The site on this bacterial YfcL family protein is largely helical and mixes acidic side chains with exposed aliphatic and aromatic ones. A binder has to cover the nonpolar patches while compensating any charges it takes out of water.

Target: MQIERAENLLQWLLSEEDCENDDRRFYCSYLIAHTSLAMSDSVSDSNFFSTMAQSLLETLDKDKLSDQDKTGINSLWLEACDL

Starting antibody Fv: VH: EVQLVESGGGLVQPGGSLRLSCAASGFNFKYAWIHWVRQSPGKGLEWVARIIILVNSARYADSVKGRFTISADTSKNTAYLQMNSLRAEDTAIYYCSRASVGRYMALGYWGQGTLVTVSS VL: DIQMTQSPILLSASVGDRVTITCRASQDIRSGLAWYQQRTNGSPRLLIYSGSNLYSGVPSRFSGSRSGTDFTLTISSLQPEDEADYYCQQYFSSIYTFGAGTKVEIK

Modelled complex:
């Protein structure tokens, strides 16, 4: 069951969003929105992580983010996944 | 057919309290983000609060911190705005809004609003 | 807080005109900006999200663009039903803020 881990990730990201670094706060906010979307799309609960991965793949280019922001978001996602 | 229906507005004296309700339907309420946005004559739109319902995470505008509390009841598919210590500048139409699902978090769904008048 | 400075406050134009409304953020907000329309006696309606993406059901005469912290809403050919107030809103920070609004009038 991936839903409990997804809720823990969301809560961790919300806690990390209270940081003073504007870049890290933005990366948190970006991932919070994507985590919420992936949880909503994964109503059957067996596909959260694949839904999340696909969402990030599609949107990092579409949102016209700098290479630095893409790297920062991906790095934060890897950090969140080590929880 | 997303629907958001605000209620609970009315006339109240300064220092009073009022509780607004936002009855929601047509989407999975548990996973929603619900916002309150108000509009006063001459001031335009002002964001007030939001709740991430699944984890009960709230954020507030500085103008209402400590006086207003946003909450949600998933058994009733209803969000609330408890307004205490009301002031004349809180007079406004209060809209309940749901963020469009996804990464952009823009406010894609809006109710028709409920009027709150704070006056002696 | 992130201030959103919107201009002009009032714009008067004729049907068929190209109309441009500008919104400037007080800091970098990436593309975390939305545009809303509000007709007289109506609720706000989302037009543009992420700075330039057209929301579902919105006519293609509406477009958005970004240059740094400057955001622009363009109506390519103004229609009578476009008479409304227009607001920008940043959602980059956890504390959202709106611009003061632009009233668009048909002359």

Binder residues are marked HC (heavy chain) or LC (light chain), and unmarked residues belong to the target. Numbering runs sequentially along each chain. All structures and binding effects here are computed, not measured. Each candidate is built on and compared with the working design, the best so far.

## Candidate 1

With HC S57N and LC G32F, the predicted grip on the target tightens. In CDR-H2, asparagine rests against L14, which serine only grazes. In CDR-L1, phenylalanine meets F26 and Y30, where glycine has no lasting contact. Added burial plausibly helps, though the two contributions cannot be separated. Both enter the working design.

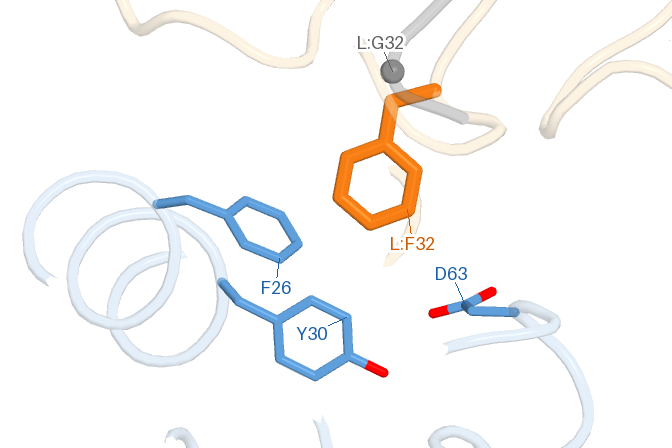
LC G32F near F26, Y30 and D63, with the old residue gray, the new orange and the target blue. In every panel, a dashed line is a polar contact in that particular model; the text follows the consensus of the predictions, so the two can differ.

## Candidate 2

Following LC S31G and LC S52Y, the complex shows essentially unchanged predicted binding. LC position 31 stays free of the target. The CDR-L2 tyrosine lies against K64, and HC Y104 gains a hydrogen bond to D63, without evident net benefit. Neither substitution is kept.

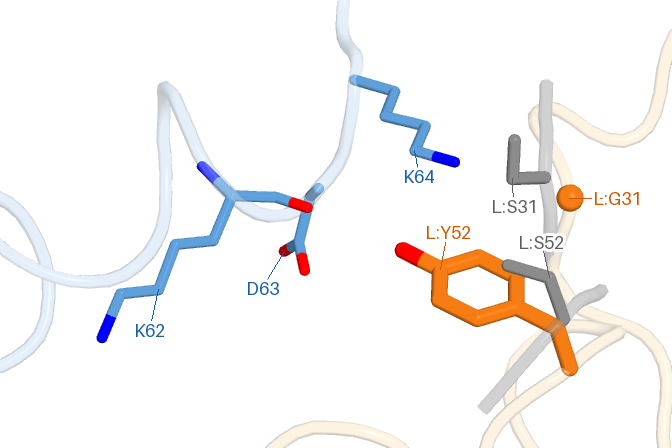
LC S52Y and LC S31G near K62, D63 and K64.

## Candidate 3

HC R103K with HC Y104F appears to have little effect on modelled binding. In CDR-H3, lysine gives up arginine's packing against H34 and T59, while phenylalanine, like tyrosine, only brushes D63. That packing may be dispensable. The working design stands.

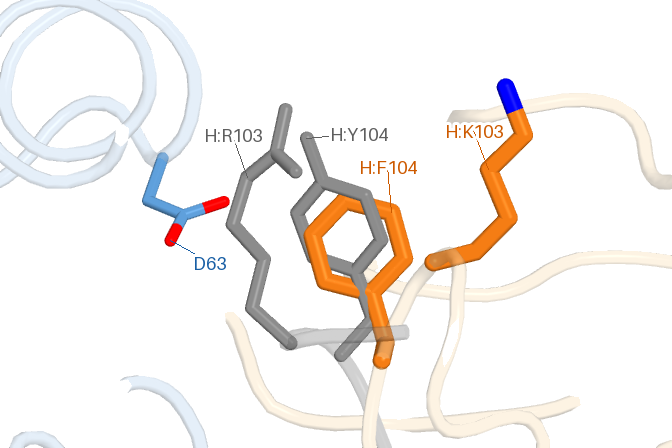
HC R103K and HC Y104F near D63, with the old binder overlaid on the new pose.

## Candidate 4

Consider LC Y49E. Predicted affinity is neither raised nor lowered. Neither side chain at this framework position holds a target contact, which may explain why a new charge is tolerated. Tyrosine stays.

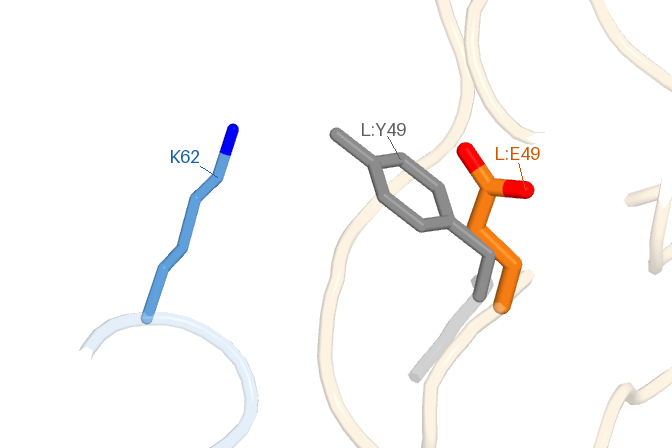
LC Y49E near K62.

## Candidate 5

With HC R50S and LC S52T, the modelled grip loosens. Threonine grazes K64 just as serine does, and CDR-H2 loses a glancing contact with L14. Elsewhere, HC W33 parts from S36 and HC R59 from D18, despite new light-chain contacts with D63 and L65. HC R50 may support its neighbours, but this pair does not isolate it. Both are dropped.

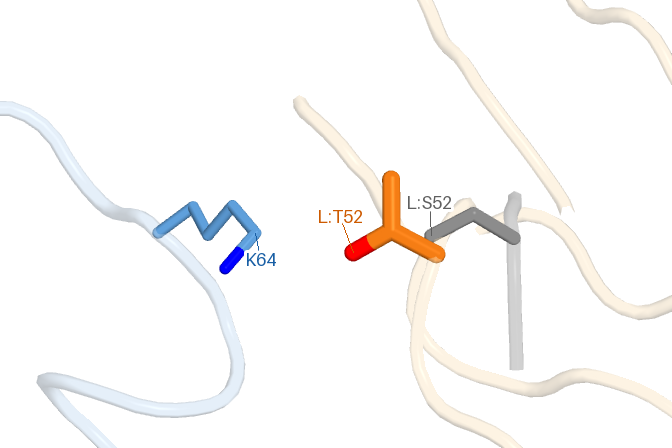
LC S52T beside K64.

## Candidate 6

Following LC R30I, predicted binding is severely impaired. The CDR-L1 arginine forms salt bridges with D23 and D69 and lies against F26. Isoleucine cannot pair with carboxylates, which probably matters, although the variant's pose is too uncertain to read contacts from. Arginine stays.

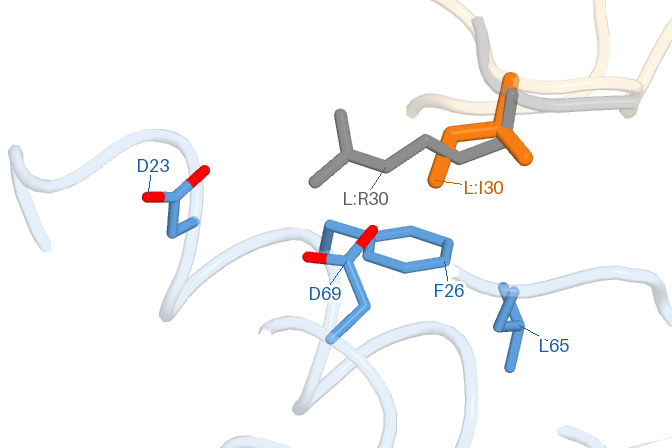
LC R30I with D23, F26, L65 and D69.

## Candidate 7

LC S94Y appears to improve modelled binding. Serine in CDR-L3 hardly reaches E17, whereas tyrosine packs against both E17 and R25. A broad ring with a polar tip plausibly suits these long charged side chains, covering their methylene groups. It joins the working design.

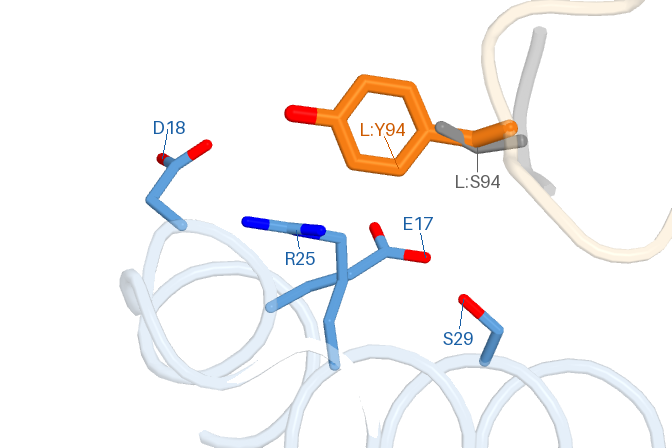
LC S94Y among E17, D18, R25 and S29.

## Candidate 8

Consider HC I52P with LC Y94L. Predicted affinity falls sharply. Leucine still meets E17 and R25, but proline in CDR-H2 keeps little of isoleucine's contact with L14. HC W33 also leaves A33, while HC L54 reaches E7. Proline may distort the loop, though losing the tyrosine ring could contribute. Neither is kept.

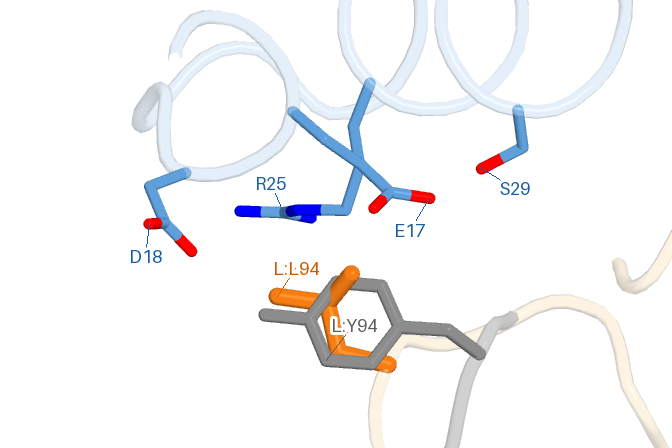
LC Y94L among E17, D18, R25 and S29.

## Candidate 9

The modelled grip of the HC R59G variant loosens greatly. This CDR-H2 arginine bridges E17 and D18 and hydrogen-bonds to the L14 backbone, all of which glycine forfeits. HC I52 also loses L14 and LC Y94 loses R25, suggesting that the arginine anchors this region. New light-chain contacts with K64 and L65 do not compensate, and arginine stays.

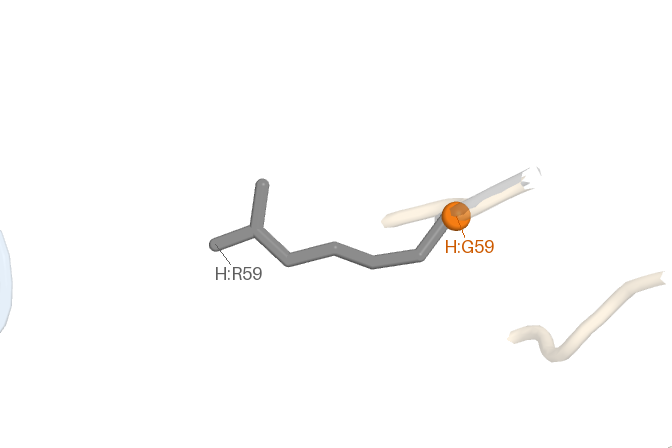
HC R59G, with the old binder overlaid on the new pose and no target residue close enough to draw.

## Candidate 10

Following HC G102L, predicted binding is about the same. Leucine in CDR-H3 settles against L37, which glycine only skims, and LC F32 picks up L65. Why this hydrophobic contact brings no gain is unclear. It is not adopted.

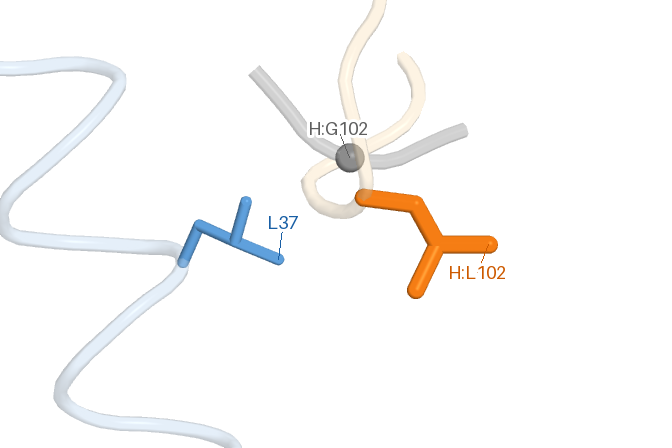
HC G102L beside L37.

## Candidate 11

HC G102I appears to leave modelled binding unchanged. The β-branched side chain reaches L37 no better than glycine does. The position seems to accept aliphatic bulk without rewarding it, and glycine stays.

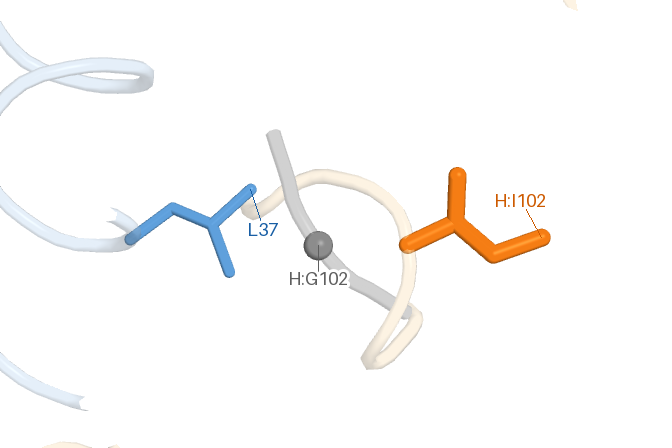
HC G102I beside L37.

## Candidate 12

Consider HC R50Q with HC G102L. Predicted affinity drops steeply. Neither new side chain holds the target, and LC Y94 loses R25. Since HC G102L alone is neutral, HC R50Q is the likelier cause. The arginine only grazes E17, so its role may be structural or electrostatic, consistent with candidate 5. Both are dropped.

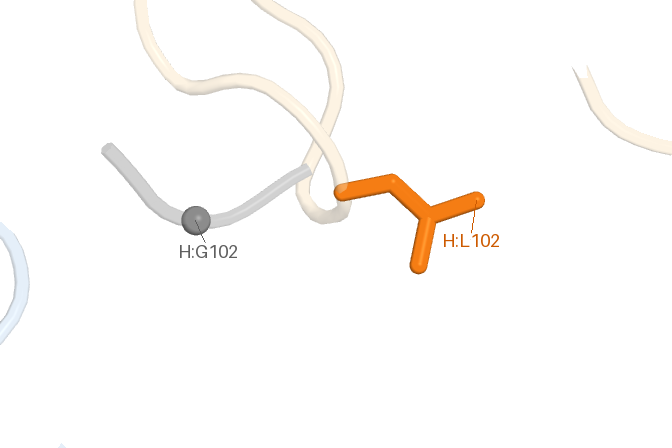
HC G102L, with the old binder overlaid on the new pose and no target residue close enough to draw.

## Candidate 13

With HC L54M, the predicted grip neither tightens nor loosens. Both CDR-H2 side chains lean on M39, so similar size and hydrophobicity seem sufficient. Leucine stays.

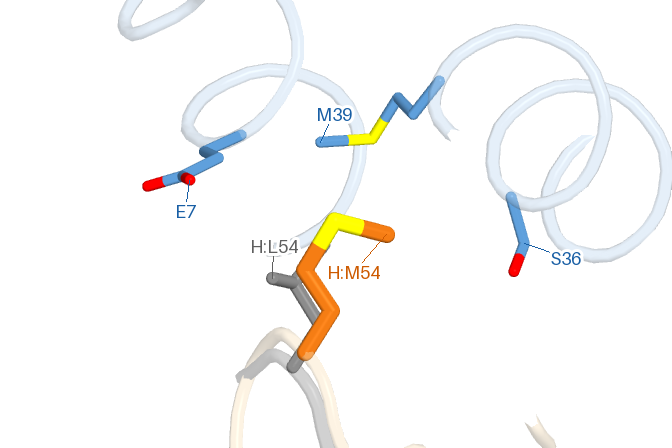
HC L54M near E7, S36 and M39.

## Candidate 14

Following HC W33S, the complex shows impaired predicted binding. The CDR-H1 tryptophan covers I32, A33 and S36 and hydrogen-bonds to S36. Serine, probably too short, keeps none of this, and new light-chain hydrogen bonds to D63 and K64 do not make up the loss. Tryptophan stays.

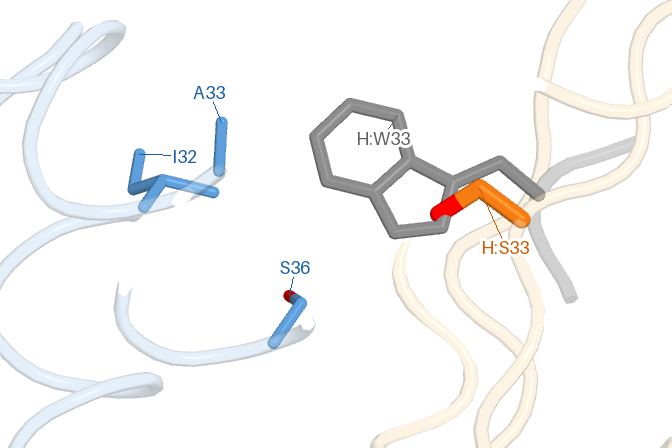
HC W33S facing I32, A33 and S36.

## Candidate 15

HC Y31W appears to make little difference to modelled binding. The larger CDR-H1 ring retains M39 and S40 and extends to I3. Tyrosine may already cover the useful surface, and it stays.

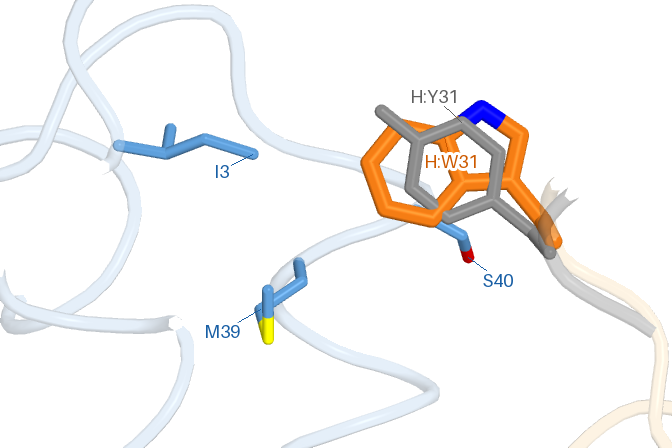
HC Y31W with I3, M39 and S40.

## Candidate 16

Consider HC K30Q with HC I52W. Predicted affinity is lowered. HC position 30 makes no stable contact either way. Tryptophan keeps L14 and adds L10, I32 and S36, but HC Y31 loses M39, HC W33 loses A33 and HC V55 loses L10. The ring may crowd its neighbours, though it is not tested alone. Neither is kept.

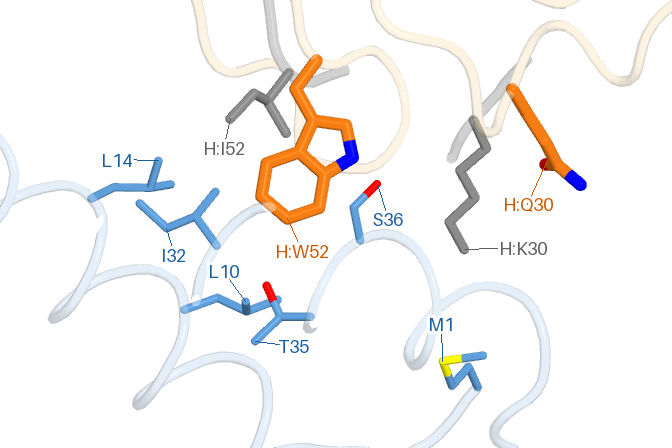
HC I52W and HC K30Q, with L10, L14, I32 and S36 among the target residues shown.

## Candidate 17

With HC W33D and HC M105T, the modelled grip loosens. Aspartate abandons I32, A33 and S36, and threonine in CDR-H3 loses methionine's contact with A33. HC Y104 now meets F26, S29 and A33, evidently without compensating. The missing indole could suffice to explain this, leaving methionine's contribution unresolved. Both are dropped.

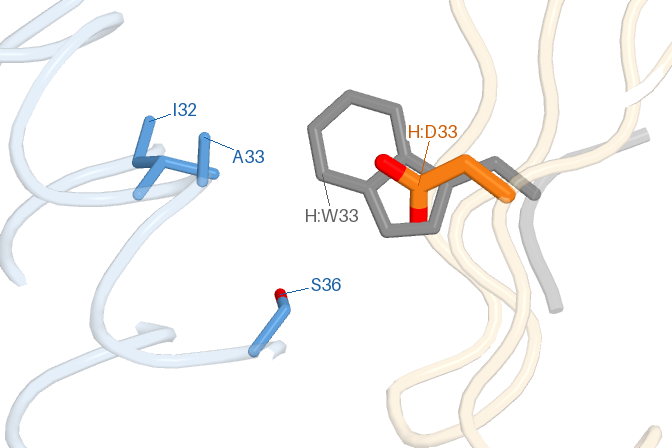
HC W33D facing I32, A33 and S36.

## Candidate 18

Following HC W33L, predicted binding is greatly impaired. Leucine retains only a faint contact with S36, while the light chain gains contacts with K64, L65 and D69. Hydrophobicity alone seems no replacement for the indole's broad face and hydrogen-bond donor. The contacts do not explain why leucine fares worse than serine. Tryptophan stays.

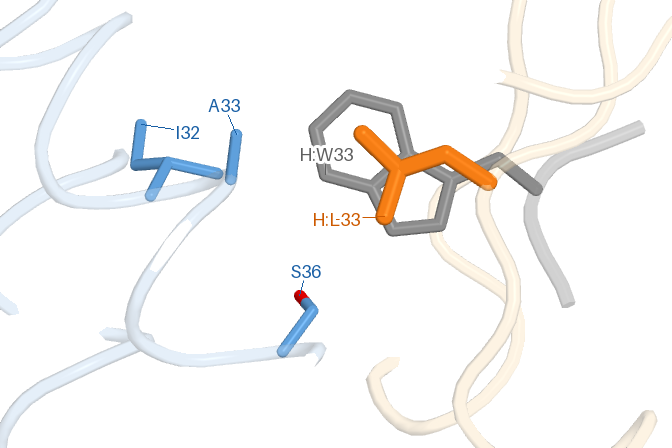
HC W33L facing I32, A33 and S36.

## What the predictions favor

The best design is candidate 7, carrying HC S57N, LC G32F and LC S94Y. It has a confidently modelled interface and is predicted to bind far better than the starting Fv.

Final design: VH: EVQLVESGGGLVQPGGSLRLSCAASGFNFKYAWIHWVRQSPGKGLEWVARIIILVNNARYADSVKGRFTISADTSKNTAYLQMNSLRAEDTAIYYCSRASVGRYMALGYWGQGTLVTVSS VL: DIQMTQSPILLSASVGDRVTITCRASQDIRSFLAWYQQRTNGSPRLLIYSGSNLYSGVPSRFSGSRSGTDFTLTISSLQPEDEADYYCQQYFSYIYTFGAGTKVEIK

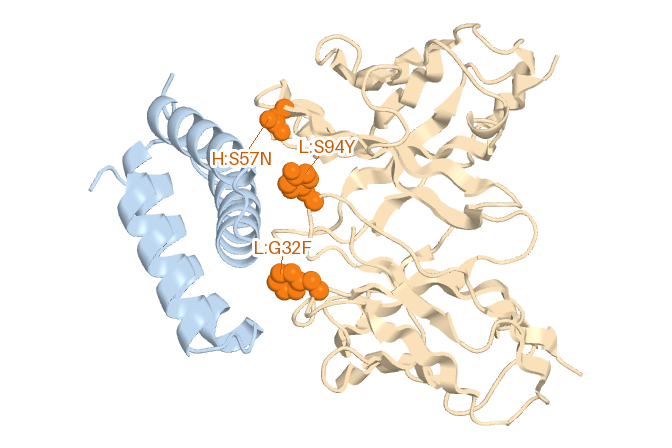
The final complex, with the target pale blue, the binder pale orange and side chains that differ from the start as orange spheres.

The predictions favor arginines facing the acidic patches, LC R30 at D23 and D69 and HC R59 at E17 and D18, with HC W33 covering I32, A33 and S36. They also support keeping HC R50, despite its slight direct contact, and a medium aliphatic residue at HC I52 against L14, though both were changed only in pairs.

Gains come where small residues grow toward nearby surface: LC Y94 against E17 and R25 and, as a pair, LC F32 against F26 and Y30 with HC N57 against L14. Near M39, either tested aromatic serves at HC position 31, and leucine or methionine at HC position 54.

The models argue against removing the anchoring arginines, shrinking HC W33, or adding bulk that displaces neighbouring contacts. Extra contact with I3, L37 or K64 brings no predicted benefit in the candidates tried.